Sequence changes in a minibinder against an Oceanospirillales DUF4398 domain-containing protein

Target: MSKALFLTLTLFMVSGCQTMSSLSFPFLSSPAKSTKPSCLSGNIDLWVEQEQQYQQAQGSAKNEMLKQAIESEQKATLAILLSQPGNTTAQLKKSIALFEQFDLNQNPECDAEQYLLVRYHYTQAVMTLQQALNNADLERKALSAERDKLKQQIEALTRIENELSR

Starting binder: MKAEKKALKEIIKALRALQFILARVIKKASDDDKKKKRKKLEEMIDKNQKFIDSLEEYLEDKKKEKEDD

Predicted complex (target, then binder):
């Protein structure tokens, strides 16, 4: 069973091209053959390193990293750092707004643009999940409050009935 | 619960797409550049896979709870 799980995992990594075809990524066997449009300047290695540093940082160090990304006008970095699961809704909305400032559908051959496009969709899904969880929690609390109100009403009516039967 | 399941599946799909892109970047890198860049990107791929495994386990546990009812 565990060996079958490893084989499944390896297959997902090796068959990633086929998985990405559902996201409309074009097939490019020889991107060096064609005159390329300009790619968004970006360095996936740098973004991965910056995100890892942010995730390891604590408290005020995280805030300093966000401040530095803002002051250096590093929009892609800032969007990625704001996109973490568990961030506030305001932070996730700001991340989405930053991703929307890029023209991410222009160069399907560009790894940097594809990375940002997938991060944008990831952030939207995270925000949707957090909203769904919050709505479910609000509904649960409302139902609990209604039950408590009904219980109090039953107790009050029981007290009145006992007084009248005296 | 339906909206939660849909959002979780979209998160998993996005994480798999990120892993695919990172693997492609590693494959494109020159042999001289590969050791340091490869390690950072492979750590990110591994972290994402562990997160995917946790999300899939959660979804499977929710499916079993529904079937037991």
């Amino acid at each position: 069973m565990s060996k079958a799980l490893f084989l499944t995992l390896t297959l997902f990594m090796v068959s990633g091209c086929q998985t990405m075809s559902s996201l409309s990524f074009p097939f490019l066997s020889s991107p060096a053959k064609s005159t390329k449009p300009s790619c968004l300047s970006g360095n996936i290695d740098l973004w991965v390193e910056q995100e890892q540093q942010y995730q390891q940082a604590q408290g005020s160090a995280k805030n300093e990293m966000l401040k530095q990304a803002i002051e250096s006008e590093q929009k892609a970095t800032l969007a990625i750092l704001l996109s973490q699961p568990g961030n506030t809704t305001a932070q996730l909305k700001k991340s989405i707004a930053l991703f929307e400032q890029f023209d991410l559908n222009q160069n399907p051959e560009c790894d940097a643009e594809q990375y940002l496009l997938v991060r944008y969709h990831y952030t939207q899904a995270v925000m949707t999940l957090q909203q769904a969880l919050n709505n479910a929690d609000l509904e649960r609390k409302a139902l609990s409050a209604e039950r408590d109100k009904l219980k109090q009403q039953i107790e009050a009516l029981t007290r009145i009935e006992n007084e009248l039967s005296r | 619960m339906k909206a939660e399941k849909k959002a979780l599946k979209e998160i998993i799909k996005a994480l798999r797409a990120l892993q695919f892109i990172l693997a492609r970047v590693i494959k494109k890198a020159s042999d001289d550049d590969k050791k340091k860049k490869r390690k950072k990107l492979e750590e990110m791929i591994d972290k994402n896979q562990k997160f995917i495994d946790s999300l899939e386990e959660y979804l499977e546990d929710k499916k079993k709870e529904k079937e037991d009812d």

The 69-residue binder met the target with two helices. Helix 1 lay along the target's helical stretch from Asp111 to Leu133, and helix 2 faced the target's Asp45, Val48, Glu49 and Gln55. All structures and binding outcomes described here were computed, not measured.

Trial 1. Y58W replaced a helix 2 tyrosine that had no stable contact with the target. The change was predicted to leave affinity about the same, and the starting binder remained the current lead. Trp58 made no stable contact either, so the larger ring apparently had nothing to act on.

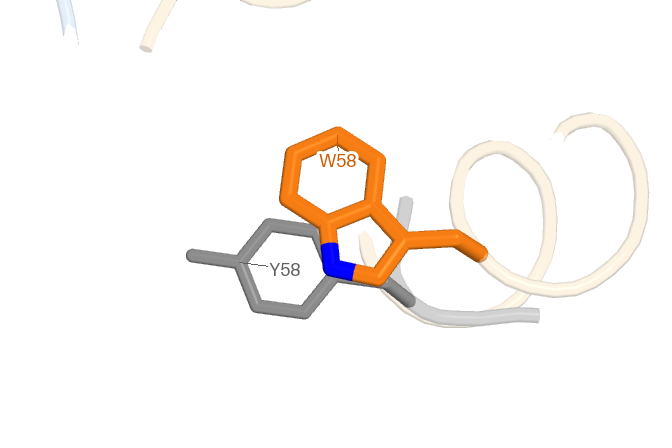
Y58W, with no target residue near enough to draw; close-ups show the old side chain in gray, the new one in orange and target residues in blue. Dashes in these pictures mark polar contacts in a single prediction; some don't hold up in repeat predictions, and the text doesn't count them.

Trial 2. V25K altered a helix 1 valine that rested against the target's Asp111. The variant was predicted to be a far poorer binder than the current lead. Lys25 reached the target's Ile44 and Asp45, forming a salt bridge with the latter, and the binder shifted. The ion pair probably could not repay the loss of a compact side chain's fit.

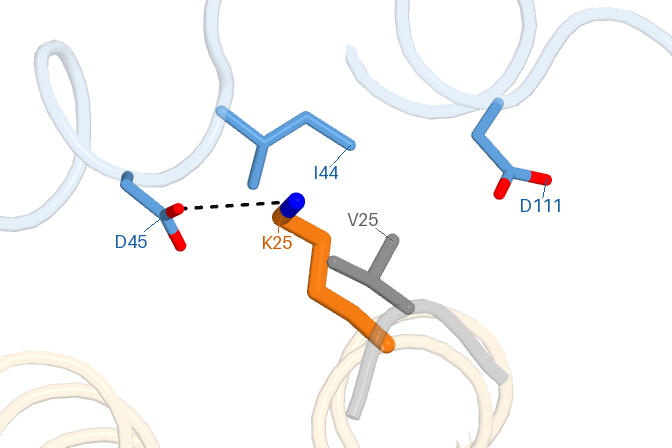
V25K with target Ile44, Asp45 and Asp111.

Trial 3. L41N changed a helix 2 leucine that touched the target's Asp45 and Val48. The computed effect on binding was negative. Asn41 hydrogen-bonded to Asp45 but no longer met Val48, suggesting that nonpolar contact was worth more here than a hydrogen bond.

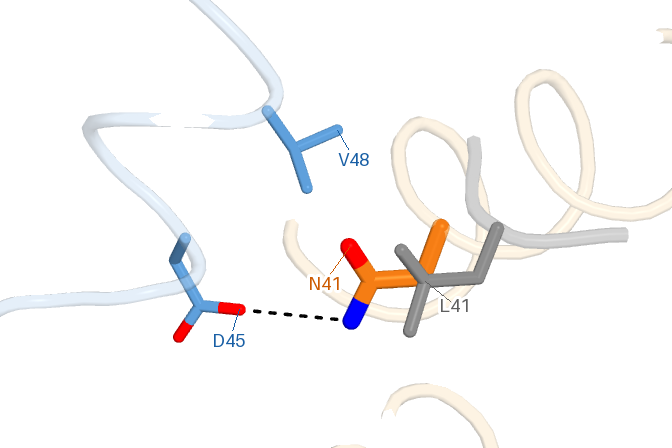
L41N with target Asp45 and Val48.

Trial 4. M44N changed a helix 2 methionine that also lay against the target's Val48. By the model's reckoning, the variant was a stronger binder, and it became the current lead. Asn44 kept the Val48 contact, so its contacts did not explain the gain. A shorter, polar side chain may have sat more easily near the target's Glu51, Gln52 and Arg119.

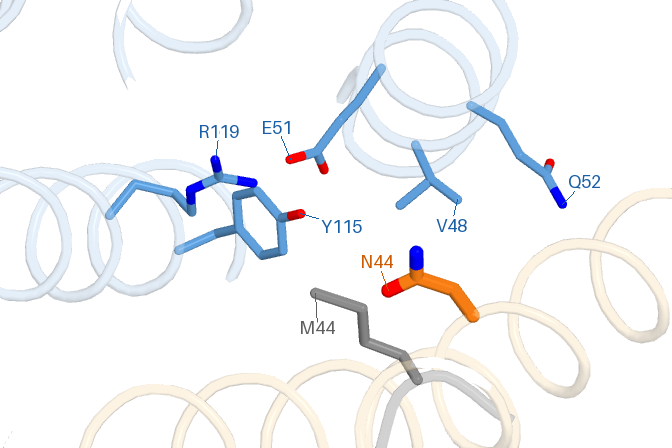
M44N with target Val48, Glu51, Gln52, Tyr115 and Arg119.

Trial 5. I21R replaced a helix 1 isoleucine seated against the target's Gln114 and Tyr115. For predicted binding, the change was very harmful. No reliable bound arrangement emerged, possibly because a long, charged side chain could not occupy the space that the branched hydrocarbon had filled.

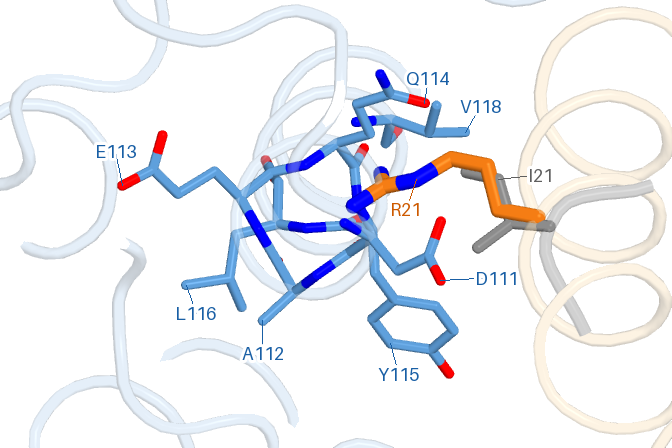
I21R, overlaid on the earlier design's pose, with target Asp111 through Leu116 and Val118.

Trial 6. V25K was tried again, now alongside Asn44, with the binder's Val25 still touching the target's Asp111. It sharply lowered predicted affinity. This time the binder could not be placed with confidence. Nearby acidic residues were evidently not enough to make this a site for lysine in either background.

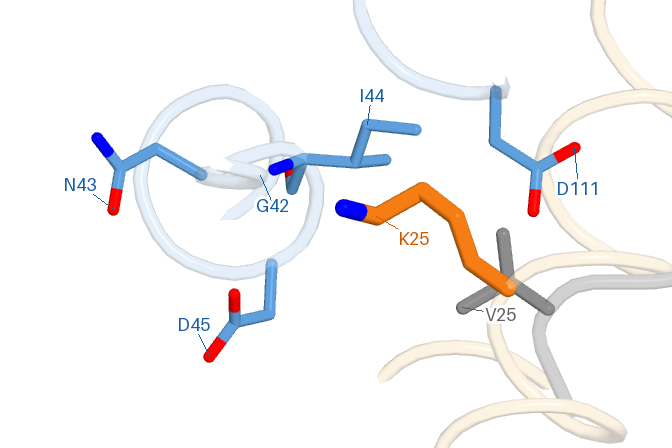
V25K, overlaid on the earlier design's pose, with target Gly42, Asn43, Ile44, Asp45 and Asp111.

Trial 7. L15K changed a helix 1 leucine in contact with the target's Tyr122. The variant was expected to bind less well than the current lead. Lys15 still touched Tyr122, but the lead's contact between binder Phe51 and target Pro85 disappeared. Leucine probably gave the aromatic ring a better nonpolar partner.

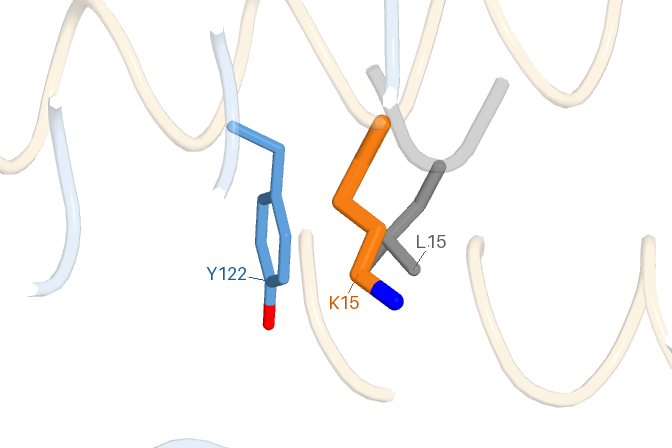
L15K with target Tyr122.

Trial 8. I11Q replaced a helix 1 isoleucine nestled among the target's Tyr122, Ala125, Val126 and Leu129. The modelled effect on binding was strongly negative. The complex became uncertain, plausibly because a polar amide in this hydrophobic patch would shed water without finding good hydrogen-bond partners.

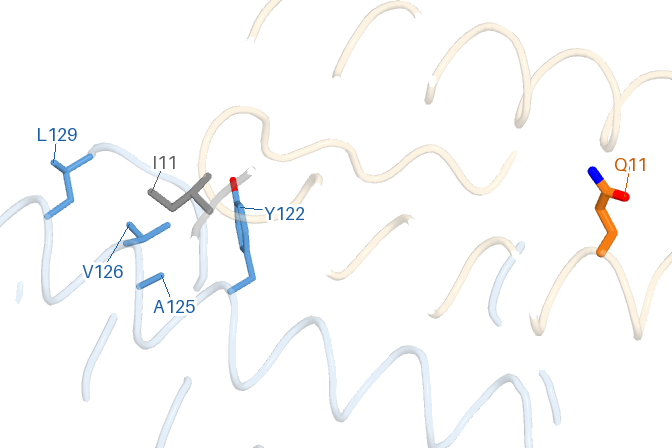
I11Q, overlaid on the earlier design's pose, with target Tyr122, Ala125, Val126 and Leu129.

Trial 9. A17I enlarged a helix 1 alanine that touched the target's Phe25 and Val118. The model rated the variant a much weaker binder than the current lead. Ile17 retained only Val118, the binder moved, and its Phe51 parted from the target's Pro85. The space seemed to fit a methyl group but not a bulky branch, however hydrophobic.

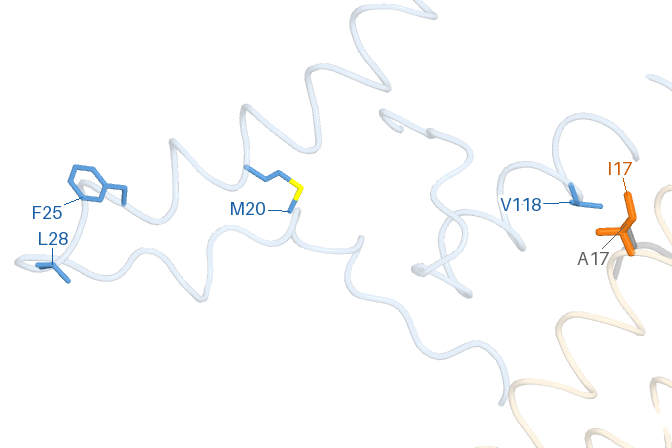
A17I with target Met20, Phe25, Leu28 and Val118.

Trial 10. K37Y replaced a helix 2 lysine lying against the target's Asp45. The change was predicted to be highly detrimental to binding. It yielded no dependable model of the complex. A flexible, positive side chain presumably suited the aspartate better than a rigid, neutral ring did.

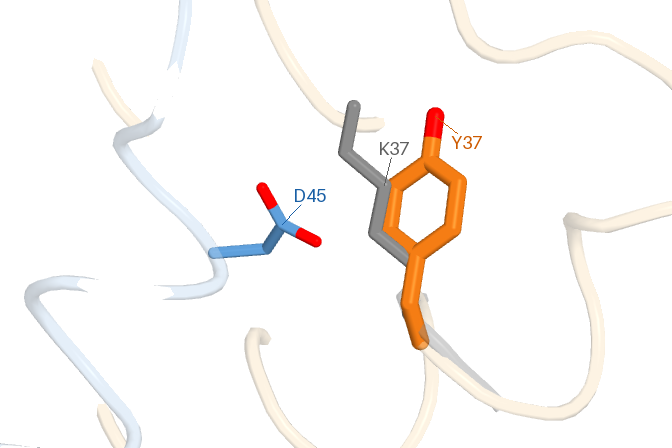
K37Y, overlaid on the earlier design's pose, with target Asp45.

Trial 11. I21W put tryptophan in place of the binder isoleucine that contacted the target's Gln114 and Tyr115. Computed affinity fell steeply. As with arginine, the binder's position was left unresolved. Since tryptophan is largely nonpolar, the site appeared to restrict size and shape, whatever the charge.

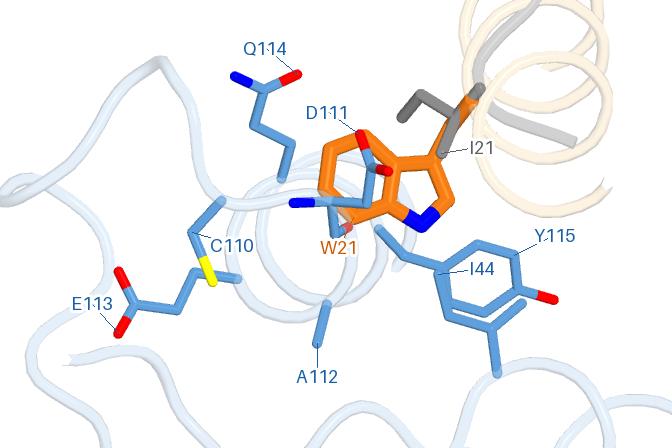
I21W, overlaid on the earlier design's pose, with target Ile44 and Cys110 through Tyr115.

Trial 12. K6L changed a helix 1 lysine that made no lasting contact with the target. The variant was predicted to be on par with the current lead and was not kept. Leu6 formed no lasting contact either, so the added hydrophobicity probably lacked a partner.

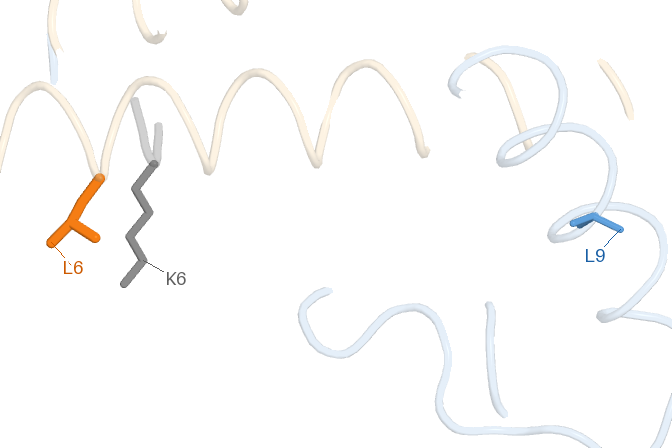
K6L with target Leu9.

Trial 13. R24N replaced a helix 1 arginine that formed a salt bridge with the target's Asp111 and a hydrogen bond with its Gln114. The predicted effect on binding was neutral, and Arg24 was retained. Asn24 lost both interactions and gained none. They may have contributed little overall, as is common where water competes for polar groups.

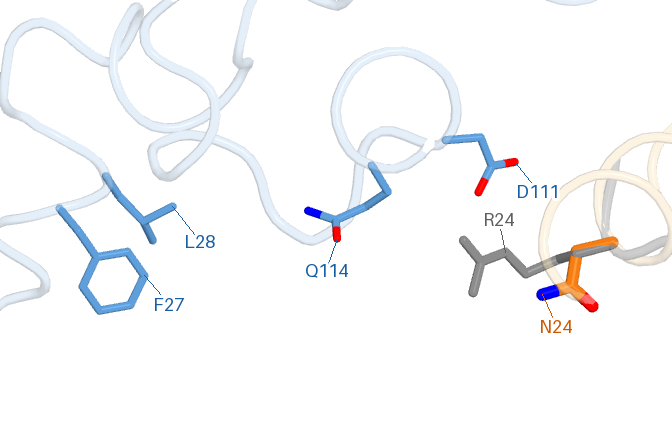
R24N with target Phe27, Leu28, Asp111 and Gln114.

Trial 14. I21T substituted a smaller, polar residue for the binder isoleucine beside the target's Gln114 and Tyr115. According to the model, the variant bound far more weakly than the current lead. Again no trustworthy complex was obtained. Threonine kept the β-branch but offered less hydrocarbon, so the three substitutions together suggested a need for both nonpolar character and a close fit.

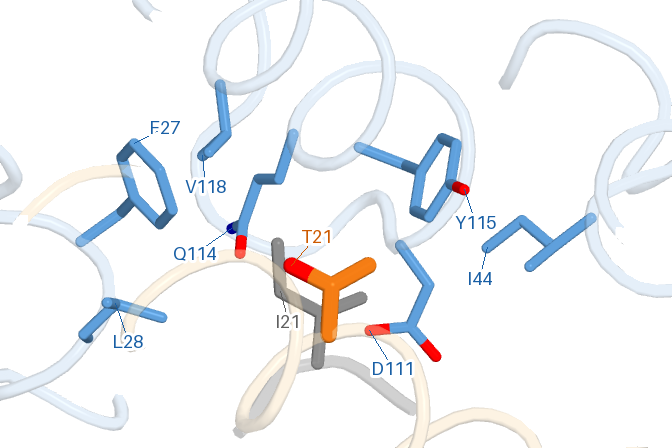
I21T, overlaid on the earlier design's pose, with target Phe27, Leu28, Ile44, Asp111, Gln114, Tyr115 and Val118.

Trial 15. N44W replaced the asparagine introduced in trial 4, which touched the target's Val48. For modelled binding, this was very damaging. Trp44 met both Val48 and the target's Gln52, but the binder's Leu8, Lys47 and Phe51 lost their respective contacts with target Leu129, Gln55 and Pro85. The ring may have wedged the surfaces apart. Predicted binding at this position improved as the side chain shrank from tryptophan to methionine to asparagine.

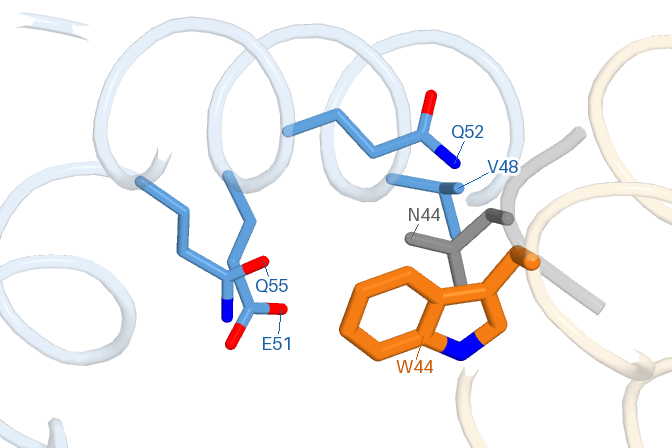
N44W with target Val48, Glu51, Gln52 and Gln55.

Trial 16. K40L changed a helix 2 lysine that formed a salt bridge with the target's Glu49. It raised predicted affinity, and the variant, which also carried Asn44, became the current lead. The binder shifted, and Leu40 settled against the target's Asp45, Val48 and Glu49. Covering Val48 and the hydrocarbon portions of the acidic side chains probably outweighed the lost ion pair.

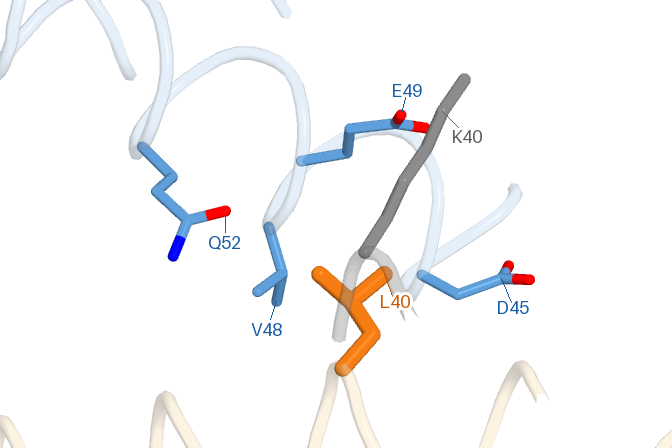
K40L with target Asp45, Val48, Glu49 and Gln52.

Trial 17. L18K replaced a helix 1 leucine in contact with the target's Tyr115, Val118 and Arg119. The variant was predicted to be a poorer binder than the current lead. Lys18 kept Tyr115 and formed a salt bridge with the target's Glu51, but lost Val118 and brought its positive charge close to Arg119. As the binder shifted, its Arg24 traded a hydrogen bond with target Gln114 for one with the backbone of target Pro108, and its Lys47 released target Gln55. Repulsion and lost packing likely exceeded the value of the new polar bonds.

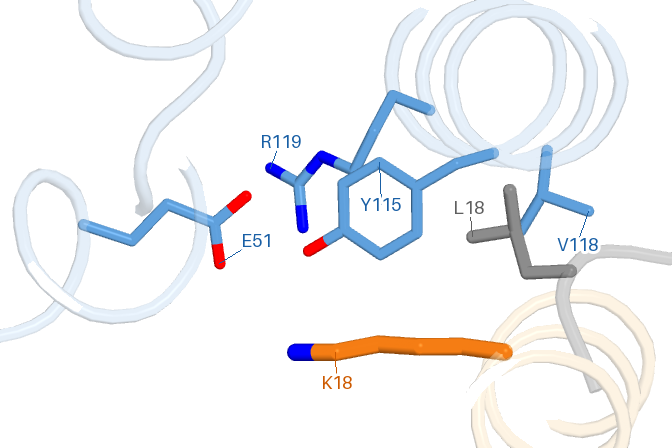
L18K with target Glu51, Tyr115, Val118 and Arg119.

The best design overall was K40L/M44N. It had a confidently modelled interface and was predicted to bind far better than the starting binder.

Final binder: MKAEKKALKEIIKALRALQFILARVIKKASDDDKKKKRKLLEENIDKNQKFIDSLEEYLEDKKKEKEDD

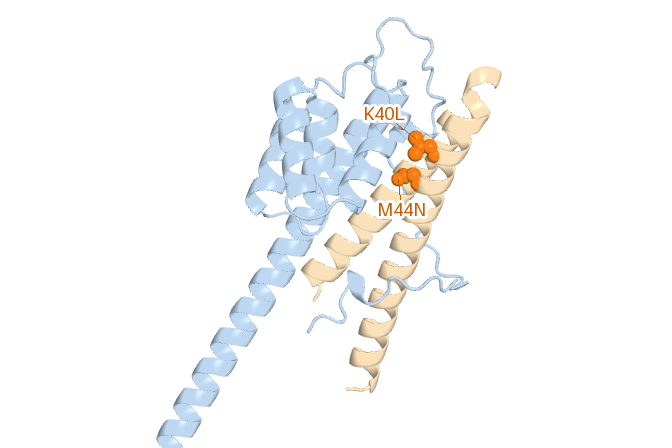
The final complex, with the target in pale blue, the binder in pale orange and the side chains changed by K40L/M44N as orange spheres.

For this target, the predictions favored a closely fitted, nonpolar face on binder helix 1: Ile11 among target Tyr122, Ala125, Val126 and Leu129; Leu15 on Tyr122; a small Ala17 against Phe25 and Val118; Leu18 and Ile21 around Tyr115; and a compact Val25 beside Asp111. On binder helix 2, they favored leucines at 40 and 41 and a short asparagine at 44, all touching target Val48, with Lys37 kept next to target Asp45. The changes tried at binder positions 6, 24 and 58 made little predicted difference. The predictions argued against bulky side chains at 17, 21 and 44, against tyrosine at 37, and against polar or charged replacements at 11, 15, 18, 21, 25 and 41, even when these formed a new salt bridge or hydrogen bond.